Editing a minibinder against an SRPBCC domain protein from Undibacterium

The binder covers a largely hydrophobic surface of this ligand-binding SRPBCC domain-containing protein, spanning strands, loops and neighbouring helices, with a few arginines among the nonpolar side chains. All structures and binding effects here are model predictions, and experiments could disagree.

Target: MQQLRFQTDIIVDPDLFWKRQSIATISQEMGPWLRMTAPPHYRQIQLQDWRGDNTLFASWVLLFGLIPIDRHSFEKIVFPAEREFIETSSSWNNKHWQHRRLVTATENGCSVIDELIFTPRMYWMTPLVTLIVNMVFKNRHRNLKKFYPVR

The starting binder has 65 residues and three helices: MKFFDKLSDEEKLLFIAMALFFENFLSDDEFKNAYSYYIENGLDDISYEEYKEKVYRVFREKLLR

Backbone model:
């Protein structure tokens, strides 16, 4: 079981940032390295409206928008508190995946926290899976700063 | 390790992607499914055969030393 945590402060209203969350903004955060696909219904709704007690949808994770490197199954999402979600999923590369995002207000905007707990399916692949997850989320937080620059 | 640390971020992603892609070993049906999502999500307007060639070309051409 692997654990990673990332935090970045950005200059944007926390409620506005939260309401915008969608598969499209997730893919924008992952760019230009990765894109995630979604079926039509999930491309049309915001993350706060994702509902279901079963598998929500499956996504292809495409390197450079092209090469399928993972099949990520979004299985459950819960909203335990204001501007917080916990996603539980599995994929080709991870038998267990949990992603918590928390968005809190700051004096100048908001703070975005991402916490990851995951178990690779093939434990000998753990160093590579952990490294790519770390690189992906570092990139997502770098892109958050780019999207919401000071003034 | 030491070798890997010398790679750029893009080179690391390609190396890891190659390992993941070949470890999972997509069947033709799985590859066709990935293609349909690629097209449906508006990423390009190409045939399945062109998509496959594009994917393998990245591995052949971008794995420069």
């Amino acid at each position: 079981m692997q654990q990673l945590r990332f935090q970045t402060d950005i200059i944007v209203d926390p409620d506005l940032f939260w309401k915008r969350q969608s598969i499209a903004t997730i893919s924008q955060e992952m760019g230009p390295w990765l894109r995630m696909t979604a079926p039509p219904h999930y491309r049309q709704i915001q993350l706060q409206d994702w509902r279901g007690d079963n598998t929500l949808f499956a996504s292809w994770v495409l390197l450079f928008g092209l090469i399928p490197i993972d099949r990520h199954s979004f299985e459950k999402i819960v909203f335990p508190a204001e501007r917080e979600f916990i996603e539980t999923s599995s994929s080709w590369n991870n038998k267990h995946w949990q992603h918590r995002r928390l968005v809190t207000a700051t004096e100048n905007g908001c703070s975005v926290i991402d916490e990851l707990i995951f178990t690779p399916r093939m434990y000998w692949m753990t160093p590579l899976v952990t490294l790519i997850v770390n690189m992906v989320f570092k990139n997502r937080h770098r892109n958050l700063k780019k999207f919401y620059p000071v003034r | 390790m030491k070798f890997f640390d010398k790679l750029s971020d893009e080179e690391k992603l390609l190396f890891i992607a190659m390992a993941l892609f070949f470890e999972n070993f997509l069947s033709d049906d799985e590859f066709k499914n990935a293609y349909s999502y690629y097209i449906e999500n508006g990423l390009d307007d190409i045939s399945y055969e062109e998509y496959k060639e594009k994917v393998y070309r990245v591995f052949r051409e971008k794995l420069l030393r």

Each design edits the working design, meaning the best so far, and is compared with it. Edits carry forward only where stated.

1. Q: State whether F21M with F31K is favourable or unfavourable for binding. A: Strongly unfavourable, as predicted. Binder F21, in helix 1, rests on target I67 and P68, while F31 in helix 2 grazes P68. The variant has no reliable pose. Losing both rings, one to a charged lysine, may weaken hydrophobic packing.

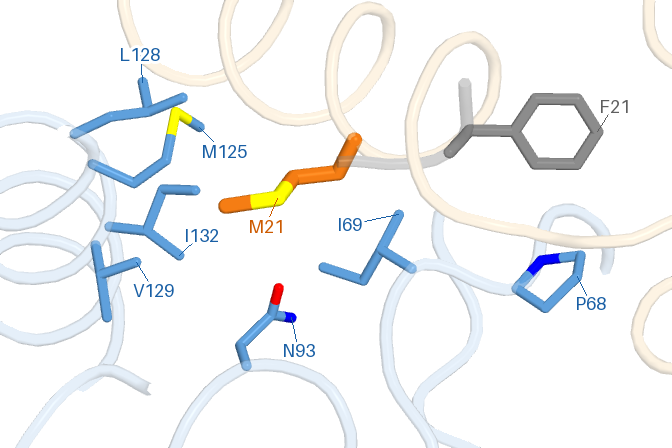
F21M near target P68, I69 and L128, with the old side chain gray, the new one orange and target residues blue. Throughout, dashed lines are the polar contacts of just the one model drawn; the description keeps to bonds found in a majority of the models.

2. Q: I'm planning to introduce N24Y and Y51V. What happens to binding? A: Predicted binding decreases sharply. Binder N24 in helix 1 touches target W92 and hydrogen-bonds to N93; Y51 in helix 3 lies against target L66 and hydrogen-bonds to its backbone. No dependable pose emerges. Tyrosine may crowd position 24, and valine's side chain cannot hydrogen-bond.

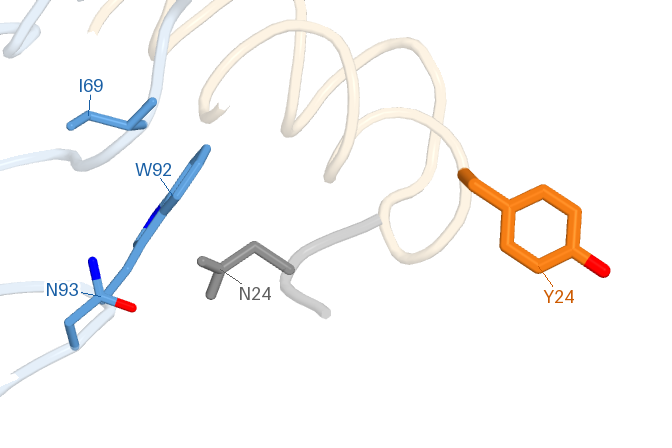
N24Y near target I69, W92 and N93, with the variant laid onto the earlier pose.

3. Q: Is the binder worse after F4Y and A17V than the working design? A: Yes, it is predicted to bind worse. Binder F4, in the opening loop, contacts target L131, and A17 in helix 1 contacts target L63. The variant's placement is uncertain. An added hydroxyl or a branched, helix-disfavouring valine may suit these nonpolar contacts poorly.

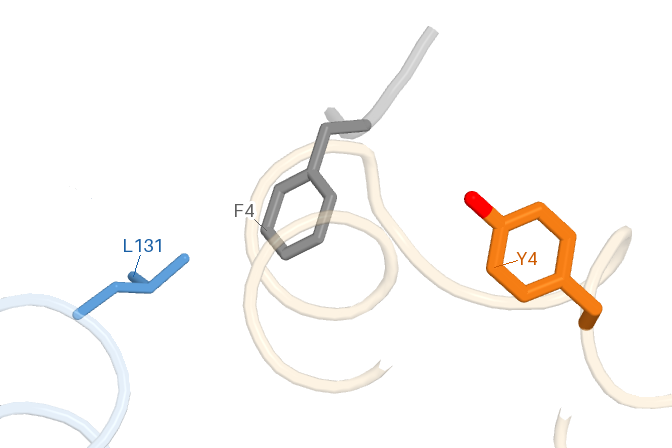
F4Y beside target L131, with the variant laid onto the earlier pose.

4. Q: Could you check whether the F4H, V55F version is a better binder than the working design? A: No, it is modelled as a far poorer binder, with no trustworthy pose. Histidine makes the contact with target L131 more polar. Binder V55 in helix 3 fits against target L66 and I67, where phenylalanine may be too large.

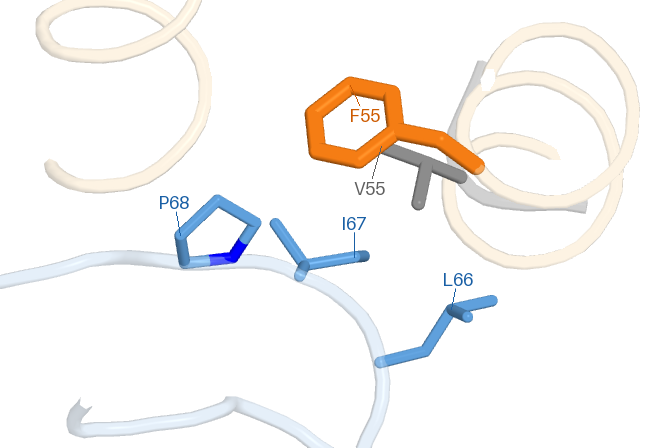
V55F beside target L66, I67 and P68.

5. Q: What's the binding outcome of A34V with V55I? A: A large predicted reduction. Binder A34 in helix 2 sits against target W60 and P68, and V55 against target L66 and I67. Both edits add only a little bulk, yet the model cannot place the variant reliably, suggesting a tight fit at one or both sites.

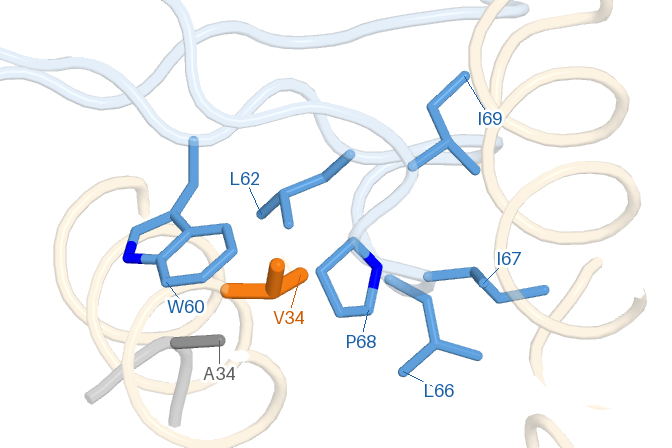
A34V near target W60, I67 and P68, with the variant laid onto the earlier pose.

6. Q: State whether A17L with V58F is favourable or unfavourable for binding. A: Unfavourable, by prediction. Binder A17 meets target L63, and V58 in helix 3 meets target I67. No clear pose results. Leucine suits helices, so added bulk is a likelier shared problem for A17V and A17L, though neither is tested alone.

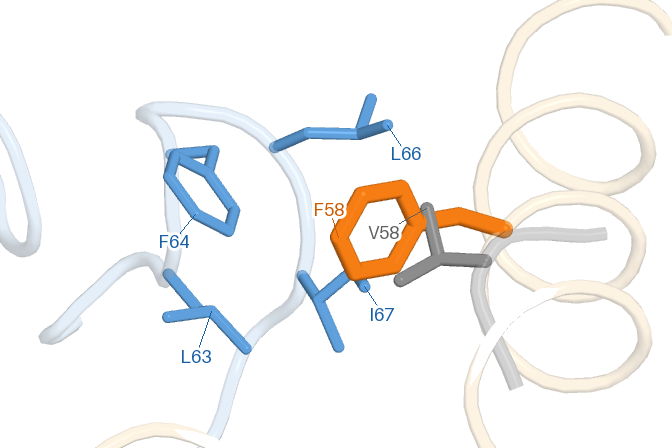
V58F near target L63, F64, L66 and I67.

7. Q: I'm planning to introduce F3W and E40D. What happens to binding? A: Predicted binding increases. Binder position 3, in the opening loop, has no lasting target contact either way. In helix 2, E40 rests on target P40, whereas D40 just reaches target R43, a plausible charge match. Binder L20 also gains target I132, and N33 hydrogen-bonds to target R71. Credit cannot be divided, and both edits enter the working design.

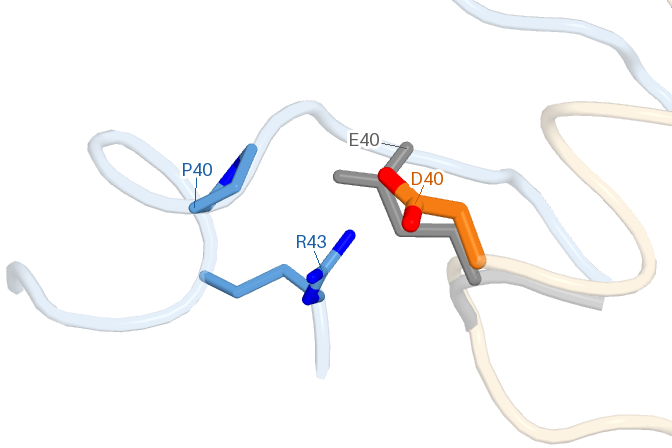
E40D near target P40 and R43.

8. Q: Is the binder worse after E23A and V55A than the working design? A: Yes, it is expected to bind much worse. Binder E23 in helix 1 currently leans on target W124 and M125, and V55 on target L66 and I67. The variant lacks a convincing pose, perhaps because the alanines leave gaps. Position 55 may need a close size match.

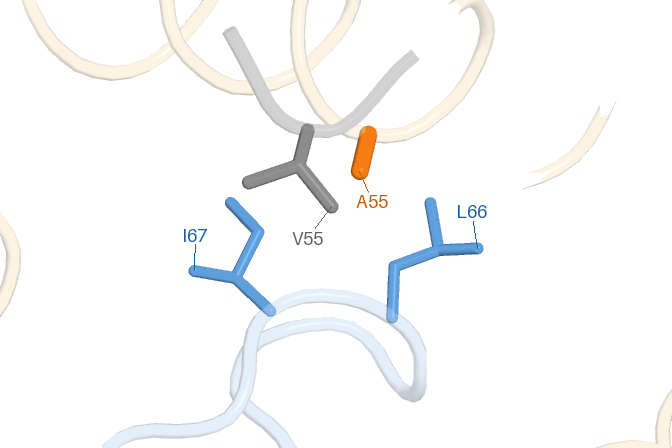
V55A beside target L66 and I67.

9. Q: Could you check whether the L26I, N41E version is a better binder than the working design? A: Yes, it is predicted to be the better binder. Binder loop residue 26 keeps its contacts with target P68 and W92. In helix 2, E41 retains N41's packing on target T37 and R43 and its hydrogen bond to the A38 backbone, and adds salt bridges to target R35 and R43. Charge pairing is the likely benefit, although it is not isolated, and binder L14 loses target F64. Both edits carry forward.

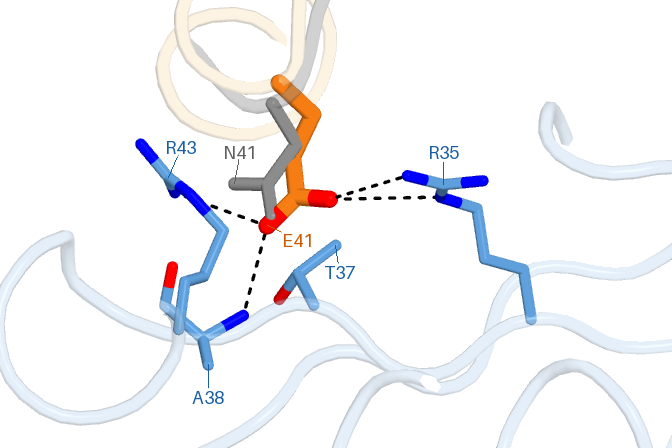
N41E among target R35, T37, A38 and R43.

10. Q: What's the binding outcome of W3F with Y37D? A: A predicted improvement. Binder position 3 returns to phenylalanine, still without a stable contact. In helix 2, Y37 lies on target T37 and W60; D37 keeps W60 and forms a salt bridge with target R71, plausibly helping. The pose also moves: binder L7, E11 and L14 take over target W33, M135 and L131 from L13, K12 and F4, respectively. This becomes the working design.

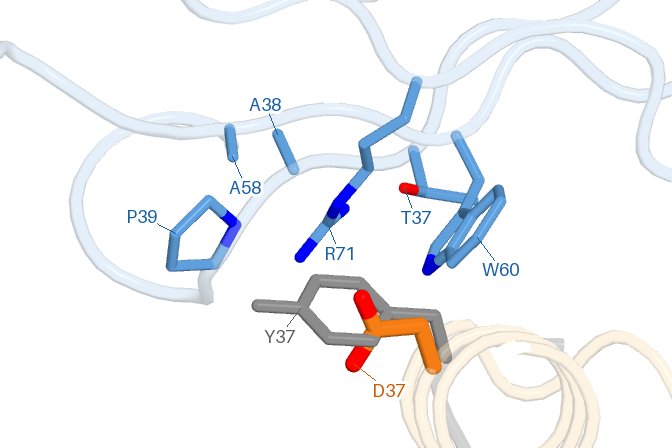
Y37D near target T37, W60 and R71.

11. Q: State whether F22H with E30D is favourable or unfavourable for binding. A: The prediction is unfavourable. Binder F22 in helix 1 nestles among target W60, P68, I69 and W92, while the more polar H22 holds no contact. In helix 2, D30 keeps E30's contact with target W60 and adds W92. The binder shifts, and its M18 loses target L128. The lost aromatic packing probably outweighs the gains.

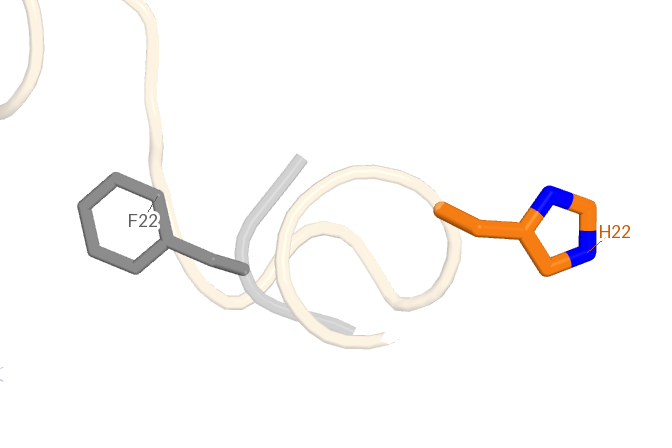
F22H, with the old binder laid onto the new pose and no target residue close enough to draw.

12. Q: I'm planning to introduce M18F and E30D. What happens to binding? A: Modelled binding decreases. Binder M18 in helix 1 reaches target N93, L128 and I132, but F18 keeps none of them. D30 again touches target W60 and W92. The pose changes, returning target L131, M135 and W33 to binder F4, K12 and L13. A rigid ring may fit poorly where flexible methionine can adapt.

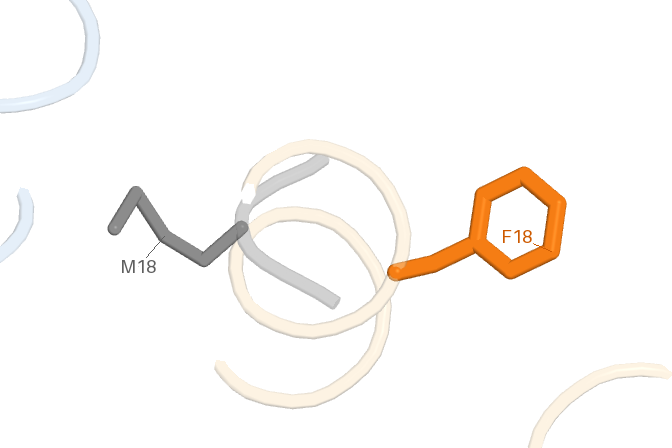
M18F, with the old binder laid onto the new pose and no target residue close enough to draw.

13. Q: Is the binder worse after F3W and F4W than the working design? A: Yes, it is predicted to bind worse. Neither binder loop position holds a target contact before or after. Binder F25 loses target M122, but the contacts do not explain how these edits cause the decline.

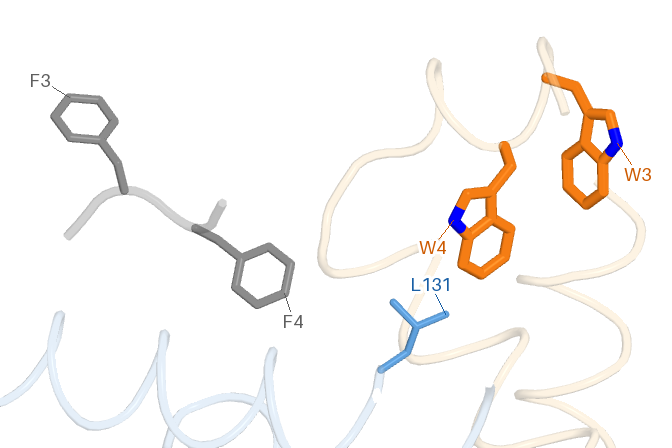
F3W and F4W with target L131, the old binder laid onto the new pose.

14. Q: Could you check whether the M18F, F22H version is a better binder than the working design? A: No, it is computed to be a poorer binder. Binder position 18 loses target N93, L128 and I132, and position 22 loses target W60, P68, I69 and W92. The pose shifts, and binder L7, E11 and L14 lose their partners. E30D is absent here, so it is not needed for a decline.

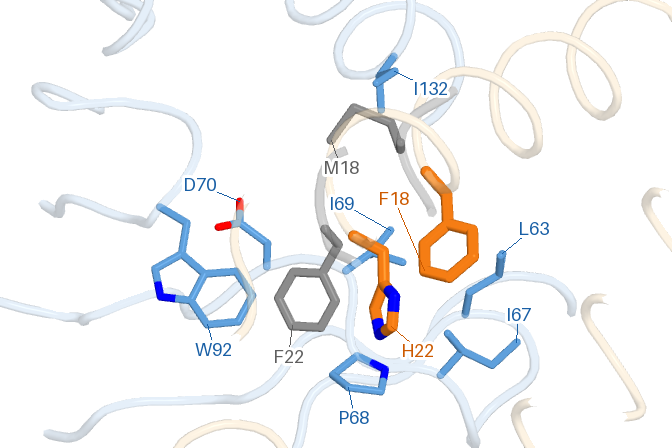
M18F and F22H near target P68, I69, W92 and I132.

15. Q: What's the binding outcome of K2E with E23I? A: A predicted reduction. Binder K2 in the opening loop and E23 in helix 1 have no persistent target contact in the current pose, nor do their replacements. Binder F3 and F4 even gain target W33 and F64, so the contacts leave this result unexplained.

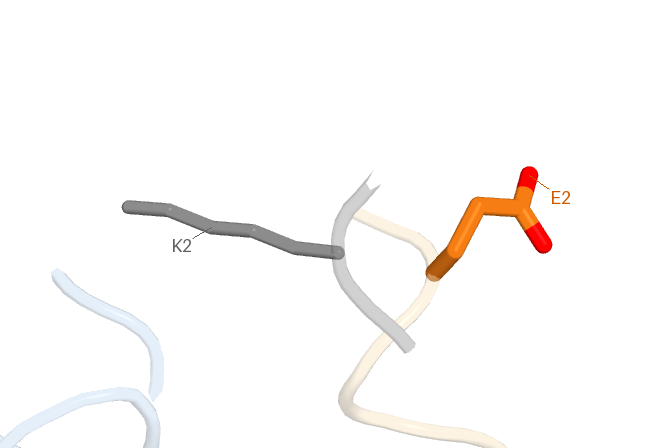
K2E, with the old binder laid onto the new pose and no target residue close enough to draw.

16. Q: State whether I26F with V55A is favourable or unfavourable for binding. A: It is predicted to be strongly unfavourable. Binder I26 now touches target W60, whereas F26 meets P68, I69 and W92. A55 only brushes target L66 and I67, which V55 packs against. As the binder moves, its L14, F15 and M18 lose target L131, L63 and L128, respectively. The new ring contacts apparently cannot offset looser packing elsewhere.

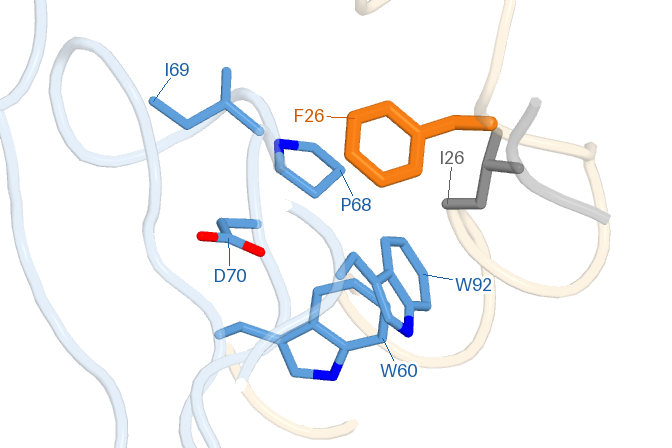
I26F near target W60, P68, I69 and W92.

17. Q: I'm planning to introduce F21N and Y51E. What happens to binding? A: Expected binding decreases steeply. Binder F21 now rests on target M125, while Y51 still covers target L66 and hydrogen-bonds to its backbone. No credible pose remains. Either ring may matter, since each position's other replacement also removes it and accompanies a large predicted loss.

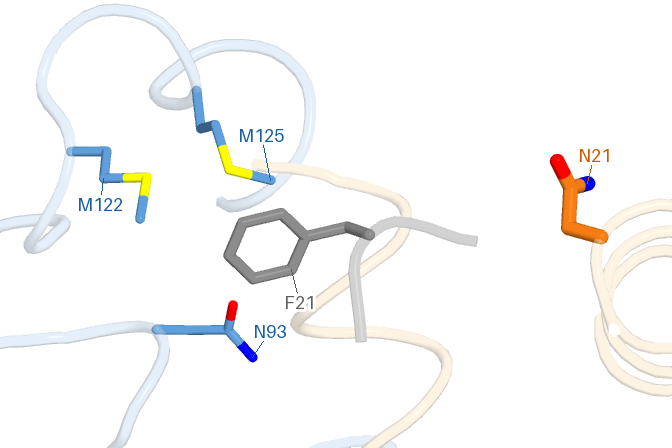
F21N near target N93, M122 and M125, with the variant laid onto the earlier pose.

18. Q: Is the binder worse after N33T and K62R than the working design? A: Yes, the model has it binding worse. Binder N33 in helix 2 lies against target W60 and hydrogen-bonds to W60 and R71; the shorter T33 scarcely reaches W60. In helix 3, R62 preserves K62's contact with target F64. The missing hydrogen bonds are the likelier cause.

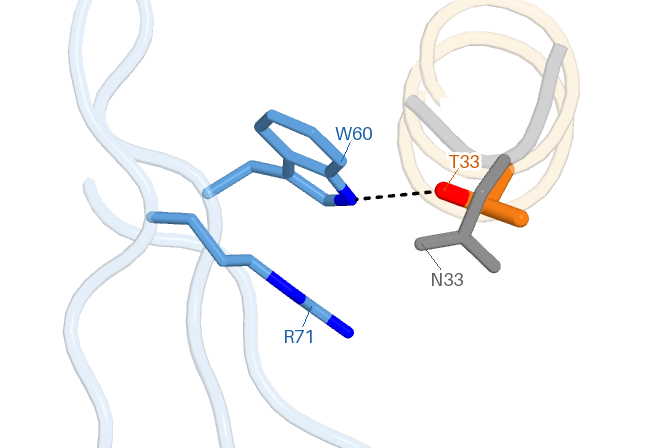
N33T near target W60 and R71.

Design 10 is the best overall. It carries L26I, Y37D, E40D and N41E, has a confidently modelled interface, and is predicted to bind far better than the start.

Final binder: MKFFDKLSDEEKLLFIAMALFFENFISDDEFKNAYSDYIDEGLDDISYEEYKEKVYRVFREKLLR

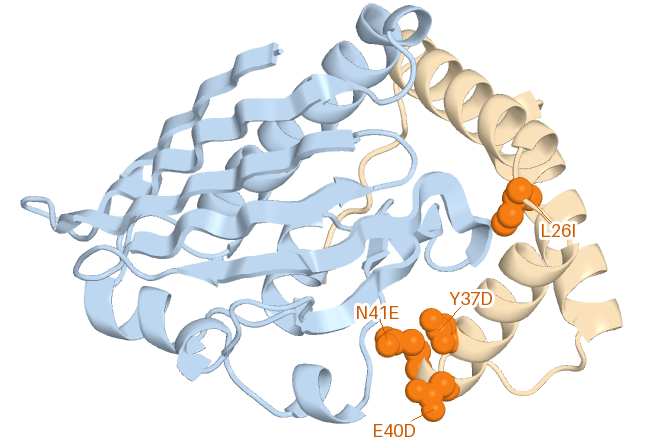
The final complex, with the target pale blue, the binder pale orange and side chains that differ from the start as orange spheres.

Because the edits come in pairs, preferences at single positions are inferences. The predictions favour acidic side chains on helix 2 facing the target's arginines: binder D37 with R71, D40 with R43, and E41 with R35 and R43. Nearby, they favour binder N33 for hydrogen bonding and a small A34 against target W60 and P68.

Elsewhere they favour closely fitted hydrophobic groups. Binder L14, F15 and a flexible M18 cover the target helix around L128 and I132, with a small A17 alongside. Aromatic F21 meets target M125, and F22 sits among target W60, P68, I69 and W92. On helix 3, binder Y51 supplies both a ring and a hydrogen bond to the target L66 backbone, while V55 fits against target L66 and I67.

The predictions argue against extra bulk at binder positions 17 and 34, a rigid ring at 18, loss of the hydrophobic ring at 21, 22 or 51, a shorter side chain at 33, and either enlarging or shrinking V55.